Designing a Minibinder for Malassezia Diphthamide Biosynthesis Protein 4

The target, diphthamide biosynthesis protein 4 from Malassezia: MDAYAILGVAPTASLVEIRAAYLQLARVHHPDKQSGRTTSAEDERIREINHAYETLRDEHTRAVYDQSRADLLRKHATRTLRISEEVDLDAFELVDTPSMHFRYPCRCGQAYLLTPAQLADGIRQVPCTGCSETILVTWTDDDE

The starting design, a 76-residue minibinder: QSRRRRRRRRRRLRLLMRAFLLLFEERFGEEYEEYMEEVDEDDDEEMMRMISRMAEEHPPFRRIYNIVRRRWRRVR

Computed backbone of the complex, before any changes:
Amino acid sequence: MDAYAILGVAPTASLVEIRAAYLQLARVHHPDKQSGRTTSAEDERIREINHAYETLRDEHTRAVYDQSRADLLRKHATRTLRISEEVDLDAFELVDTPSMHFRYPCRCGQAYLLTPAQLADGIRQVPCTGCSETILVTWTDDDE
Amino acid sequence: QSRRRRRRRRRRLRLLMRAFLLLFEERFGEEYEEYMEEVDEDDDEEMMRMISRMAEEHPPFRRIYNIVRRRWRRVR
């Protein structure tokens, strides 16, 4: 999980913002000594928070982390931009279970899913639910 | 065979209209209720006119409207 996401801050956040976010999370997830015993899930969350802050508080470790993060994001973006096929929305099946969505089968056996909300928001690149394949969904926009 | 194709097109149209309306209700519930008070849900022409007005007032719905309208042309 991304260290900035763990602390709930932007990747451009200042050290002051990072420290403030850390202290707020530390207070919430690690109440003072008046609290009872923590669960193993709470202990894992606290360790994640502390590790994220240790990574980001130091200028050198943050710079190394940011480079690795940029490299991973570049690789992920390249993967998600691999358009294996352009599919007209007319080829999608419209399904109402469990909720209303457009469905197109993937060669891997899973599917590409597109909700009406995504369509309204202009989403055209749809990844498969089961593999790294991505399709470009096409349709005709009319001005009438 | 021609009748079978017409039934499939009309079913797809009604599913698309339902998808449009469910999203509209989610985002504009009070406005949705106002629109639905005056329309016969079984009359596809009335429903399409209503959906056209909804999309005119709410630009993000224009993409979904165009898809619904394209199917409406095939059925009509």
């Amino acid at each position: 999980m991304d260290a900035y996401a763990i602390l709930g801050v932007a990747p451009t956040a200042s050290l002051v913002e990072i420290r403030a976010a850390y202290l707020q999370l530390a207070r919430v997830h690690h109440p003072d000594k008046q609290s009872g015993r923590t669960t193993s899930a709470e202990d894992e969350r606290i360790r994640e928070i502390n590790h994220a802050y240790e990574t980001l508080r130091d200028e050198h470790t943050r710079a190394v982390y940011d480079q690795s993060r940029a490299d991973l994001l570049r690789k992920h973006a390249t993967r998600t931009l691999r358009i294996s096929e352009e599919v007209d929305l007319d080829a999608f099946e419209l399904v109402d279970t469990p909720s209303m969505h457009f469905r197109y089968p993937c060669r891997c056996g899973q599917a590409y899913l597109l909700t009406p909300a995504q369509l309204a928001d202009g989403i055209r690149q749809v990844p498969c639910t089961g593999c790294s394949e991505t399709i470009l969904v096409t349709w005709t926009d009319d001005d009438e | 065979q021609s009748r079978r194709r017409r039934r499939r097109r009309r079913r797809r149209l009604r599913l698309l209209m339902r998808a449009f309306l469910l999203l509209f209700e989610e985002r504009f519930g009070e406005e949705y209720e106002e629109y639905m008070e005056e329309v016969d849900e079984d009359d596809d022409e009335e429903m399409m006119r209503m959906i056209s007005r909804m999309a005119e007032e709410h630009p993000p719905f224009r993409r979904i409207y165009n898809i619904v309208r394209r199917r409406w042309r095939r059925v009509r």

The site on the target combined a hydrophobic surface (Leu89, Leu94, Met100, Phe102, Pro116, Leu119, Ala120 and Trp139) with acidic residues, including Asp90, Asp96, Asp121 and Asp142. The binder met it with helices 1 and 4, which offered aliphatic side chains and many arginines.

Every structure and every effect on binding described here was computed, not measured. Each candidate was made from, and compared with, the best design so far, called the reference.

Candidate 1. The R18Q/R73Y variant was built from the starting design and was predicted to be the weaker binder. Binder Arg18 had lain against target Met100 and formed a salt bridge with Asp96, while Arg73 had paired with target Asp142 and Glu144. The variant could not be placed reliably, but neutral replacements cannot form salt bridges, which may explain the loss.

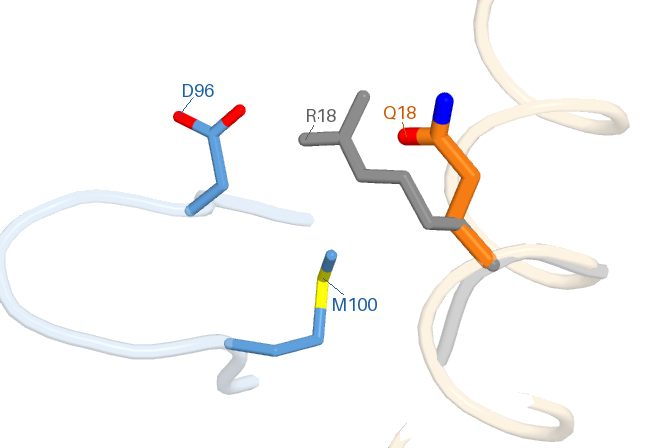
R18Q laid onto the earlier pose near Asp96 and Met100, with the old side chain gray, the new one orange and target residues blue. Each close-up shows one of several predicted models, with close polar atoms joined by dashes; only those that persist from model to model count as bonds in the text.

Candidate 2. The R12A/R73K variant lost predicted affinity, and its position on the target was uncertain. Binder Arg12 had hydrogen-bonded to the backbone of target Leu89 and Phe92, which alanine's methyl group cannot do. Lysine preserved the charge at 73, so suspicion fell more on R12A, though neither swap was tested alone.

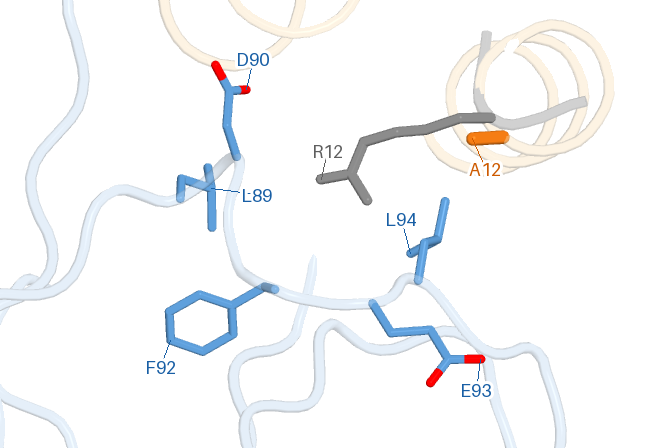
R12A near target Leu89, Asp90 and Phe92.

Candidate 3. R18H/R69Y weakened predicted binding and yielded no dependable model of the complex. Binder Arg18 and Arg69 had paired with target Asp96 and Asp142, respectively. Histidine is shorter and mostly uncharged, and tyrosine is neutral, so both probably suited these carboxylates less well. The starting design remained the reference.

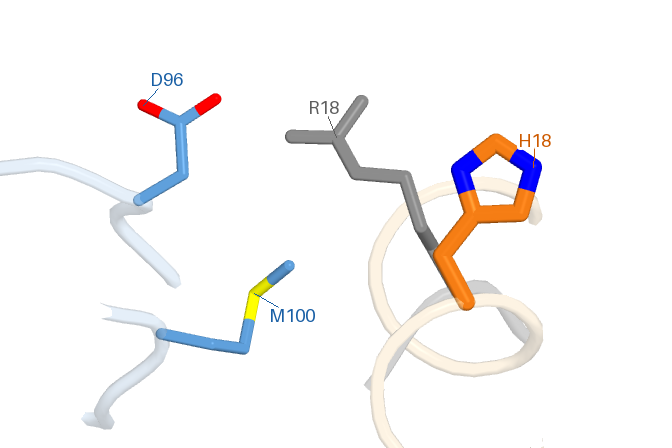
R18H near target Asp96 and Met100.

Candidate 4. Carrying I51M/P60V/R76Q, the modelled complex appeared more stable than the reference, and all three swaps were kept. Binder positions 51 and 76 made no lasting contact, while Val60 grazed target Ala120, as proline had, and also Asp121. Binder Arg63 gained a hydrogen bond to the Ala120 backbone, although Arg69 and Arg73 lost their salt bridges to Asp142. Removing proline may have let helix 4 settle differently, but no swap could be credited individually.

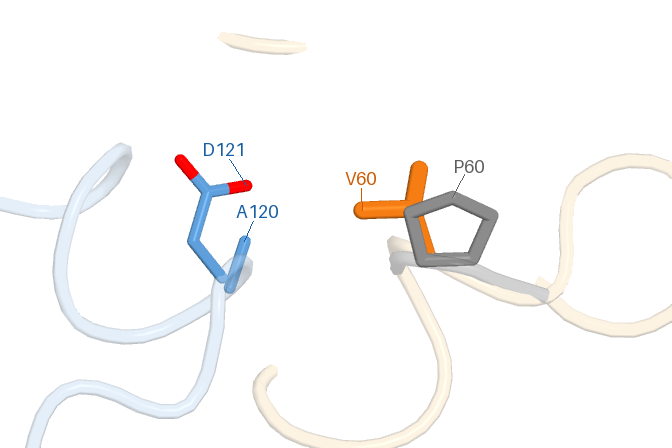
P60V near target Ala120 and Asp121, with the old binder laid onto the new pose.

Candidate 5. The E26N/I64V/R71H variant was predicted to be neither stronger nor weaker, and was set aside. Binder position 26 stayed off the target, Val64 rested on target Ala120 where isoleucine had met Leu119, and His71 replaced a salt bridge to Asp90 with a hydrogen bond. Binder Arg70 gained a salt bridge to Asp90 as Arg12 lost one, so the changes may have offset one another.

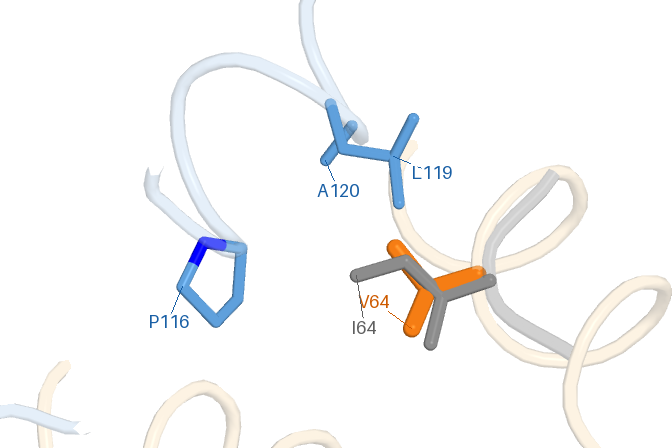
I64V near target Pro116, Leu119 and Ala120.

Candidate 6. The L22I/I64N variant lost a great deal of predicted affinity and had no trustworthy placement. Binder Leu22 had touched target Met100, and Ile64 had touched Leu119. Asparagine plausibly put a polar amide on a hydrophobic patch with little to repay the loss of its water, although the altered branching at 22 may also have mattered.

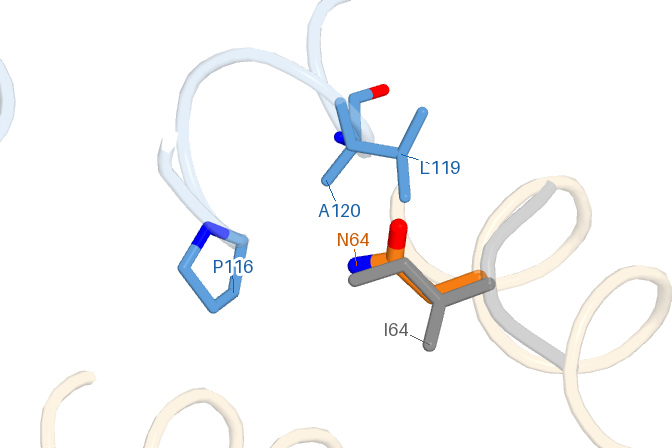
I64N laid onto the earlier pose near target Pro116, Leu119 and Ala120.

Candidate 7. R18M/W72Y weakened predicted binding. Binder Met18 preserved the contact with target Met100 but gave up the salt bridge to Asp96. Since neither residue at binder position 72 engaged the target, the missing charge at 18 was the likelier cause.

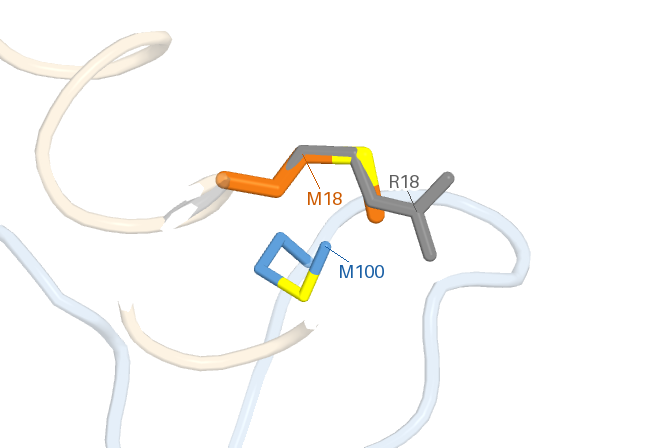
R18M near target Met100, with the old binder laid onto the new pose.

Candidate 8. With L16A/L22Q, the modelled complex appeared more stable, and this variant became the reference. Both swaps reduced direct contact: binder Ala16 left target Phe102 and only brushed Leu94, while Gln22 only brushed Met100. However, binder Leu15 now reached target Val95, Asp96 and Met100, even as Arg12 lost its hold on Leu89 and Asp90. The pair may have allowed helix 1 to seat more favorably around Leu15.

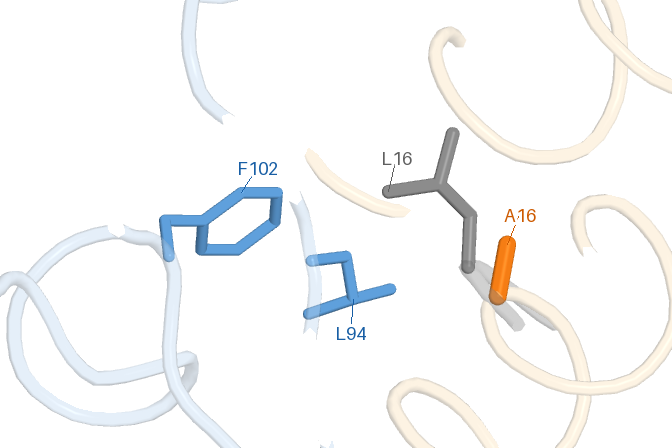
L16A near target Leu94 and Phe102.

Candidate 9. The S52R/I67V variant was the stronger binder by prediction and was carried forward. Binder Arg52 came within marginal reach of target Glu144, which serine had not, and Val67 kept isoleucine's contacts with Leu89 and Phe102. Charge attraction or an easier fit could have helped, but the contacts did not distinguish them.

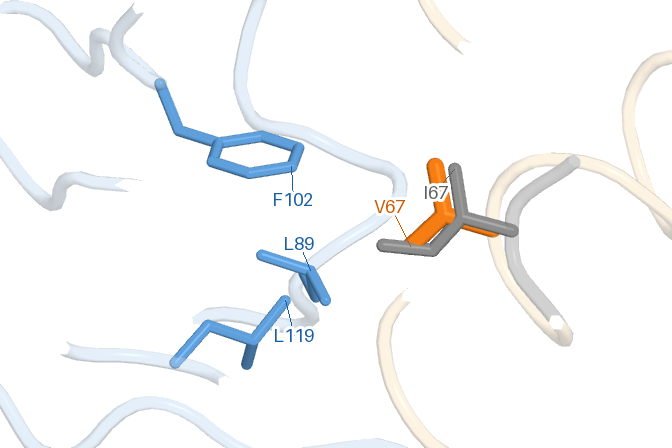
I67V near target Leu89, Phe102 and Leu119.

Candidate 10. The I64V/V68A variant gained predicted affinity and became the reference. Binder Val64 lay against target Leu119 and Ala120, whereas isoleucine had met Pro116 and Leu119. Position 68 made no lasting contact, though alanine generally suits a helix better than valine. I64V had also appeared in candidate 5 without a net gain, so any benefit may have depended on the accompanying swaps.

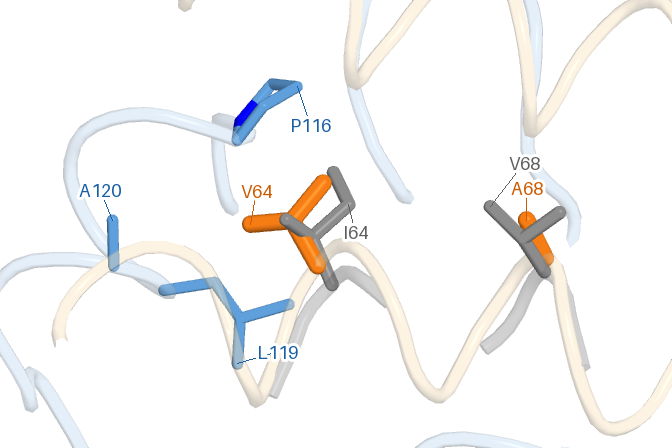
I64V and V68A, with target Pro116, Leu119 and Ala120.

Candidate 11. A16Y/Q22M greatly weakened predicted binding. Both residues added contact: binder Tyr16 pressed against target Leu94 and Phe102 and hydrogen-bonded to the Leu94 backbone, while Met22 settled against Met100. Yet binder Leu15 lost Val95, and Arg18 lost its close fit against Asp96 and Met100. The added bulk probably displaced helix 1, a reading consistent with candidate 8.

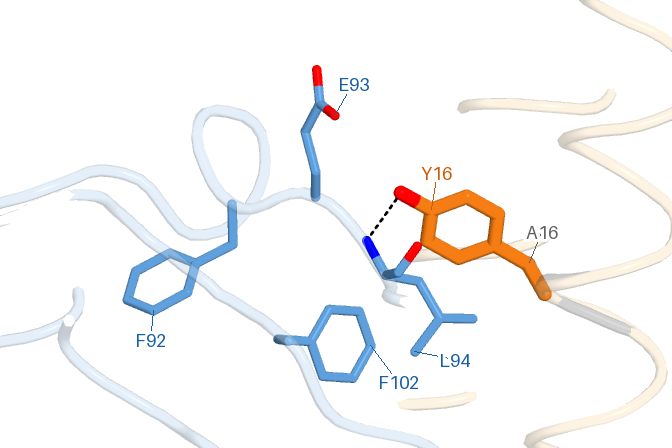
A16Y near target Leu94 and Phe102, with the old binder laid onto the new pose.

Candidate 12. Carrying R10L/E34R, the modelled complex appeared about as stable as the reference, which was retained. Neither binder position engaged the target before or after. Elsewhere, binder Val60 settled on target Ala120 and Arg62 paired with Asp143, without evident benefit.

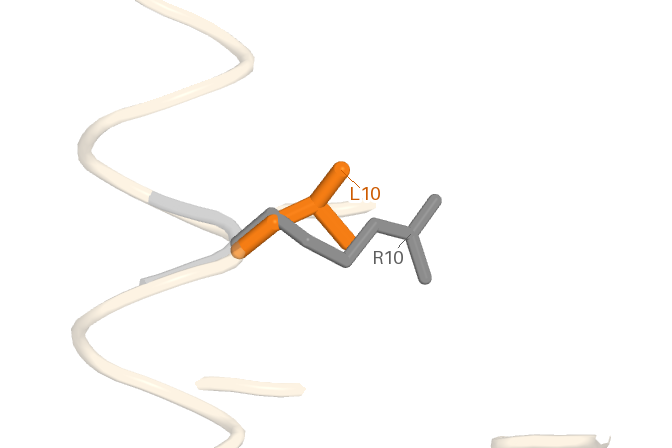
R10L, with no target residue close enough to be drawn.

Candidate 13. The Q1S/E57R variant was predicted to bind about as well as the reference and was not kept. Both swaps, at the binder's N-terminus and in helix 3, lay outside the interface. Binder Leu15 lost its contact with target Val95, evidently at little cost here.

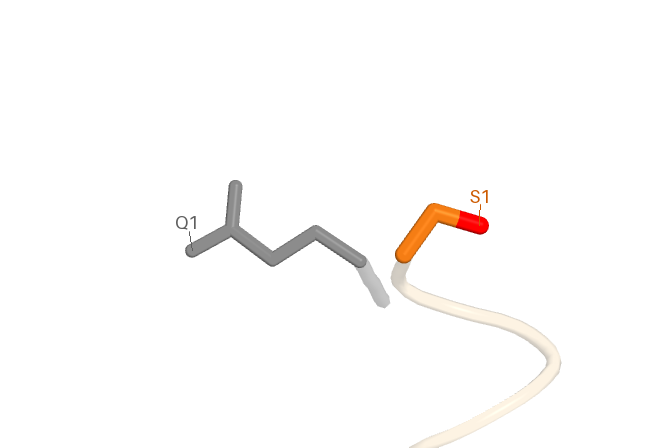
Q1S, with no target residue near enough to show.

Candidate 14. The R6Y/E38D variant kept its predicted affinity, leaving the reference in place. Neither the old nor the new side chains held on to the target, which probably explained why this binder arginine could be spared.

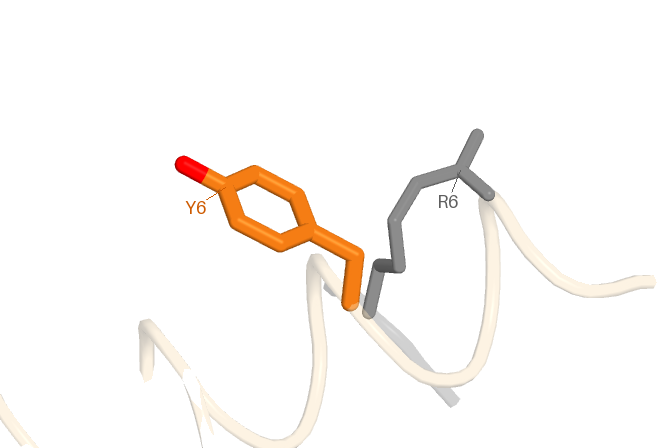
R6Y, with no target residue in drawing range.

Candidate 15. R8A/F61H had essentially no effect on predicted binding and was not adopted. Neither binder position touched the target consistently in either form. Binder Val64 picked up target Pro116, but that made no clear difference.

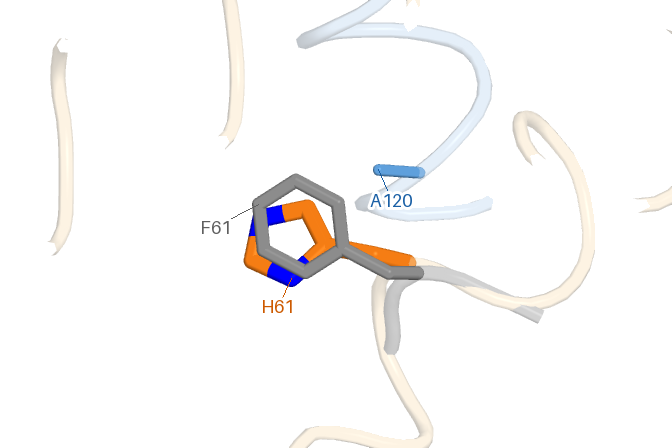
F61H near target Ala120, with the old binder laid onto the new pose.

Candidate 16. With L15F/L23F, the complex was predicted to be far less stable and could not be modelled reliably. Binder Leu15 had nestled among target Leu94, Val95, Asp96 and Met100, and Leu23 against Pro116 and Ala117. Phenylalanine is also hydrophobic, so the likely problem was fitting a larger, rigid ring at one or both positions.

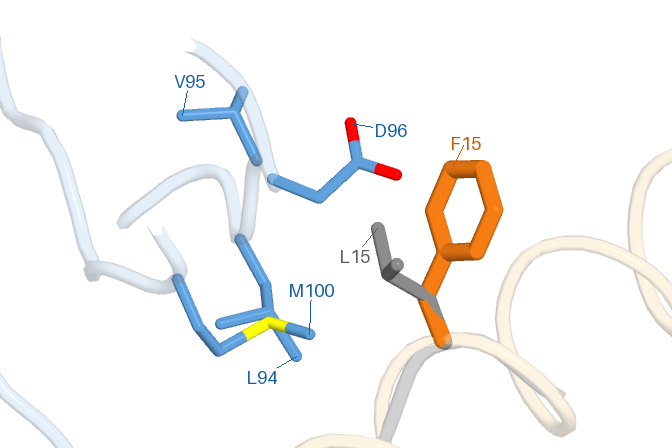
L15F laid onto the earlier pose near target Leu94, Val95, Asp96 and Met100.

Candidate 17. The R18L/V67Y/R70Y variant was predicted to be the weaker binder. Binder Tyr67 extended valine's contact with target Phe102 to Leu89, Asp90 and Leu94, and hydrogen-bonded to the backbone of Phe92 and Leu94. Leu18 and Tyr70 still touched Met100 and Asp90, respectively, but the salt bridges to Asp96, Asp90 and Asp142 were gone. Those losses may have outweighed the new contacts, or the ring at 67 may itself have been too bulky.

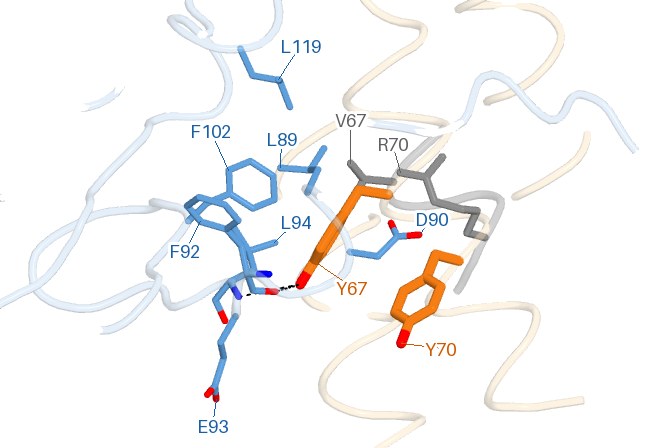
V67Y and R70Y near target Leu89, Asp90, Phe92, Leu94 and Phe102.

The best design overall was candidate 10, which carried L16A/L22Q/I51M/S52R/P60V/I64V/I67V/V68A/R76Q. It was predicted to bind far better than the starting design, and its interface was modelled with confidence.

Its sequence: QSRRRRRRRRRRLRLAMRAFLQLFEERFGEEYEEYMEEVDEDDDEEMMRMMRRMAEEHPVFRRVYNVARRRWRRVQ

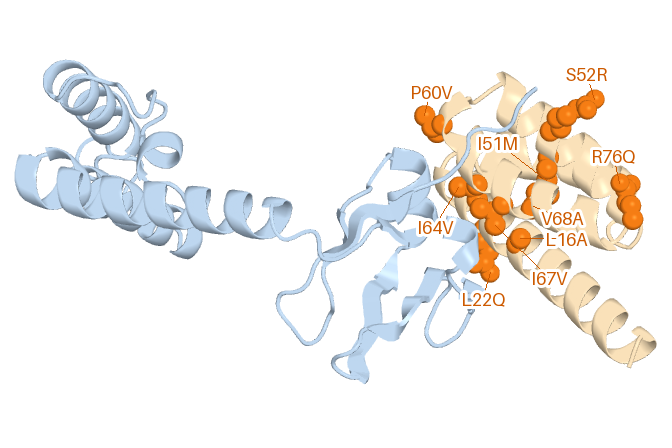
The final complex, with the target pale blue, the binder pale orange and side chains that differ from the start as orange spheres.

For this target, the predictions favored modest aliphatic side chains on the hydrophobic surface. On binder helix 1, Leu15 covered target Leu94, Val95 and Met100, Ala19 met Met100, and Leu23 met Pro116 and Ala117. On helix 4, Val64 covered Leu119 and Ala120, and Val67 met Phe102. Alanine at 16 together with glutamine at 22 did better than the larger hydrophobic pairs.

Around that core, the predictions favored arginines facing the target's acids. Binder Arg18 paired with Asp96, Arg27 with Asp121, Arg69 with Asp142, and Arg70 with Asp90 and Asp142, while Arg63 lay against Leu119 and Trp139 and bonded to the Ala120 backbone. Every candidate that replaced Arg18 fared worse.

With the caution that swaps always came in groups, the predictions argued against losing the charge at 18, placing a polar residue at 64, and crowding aromatic rings into positions 15, 16 and 23.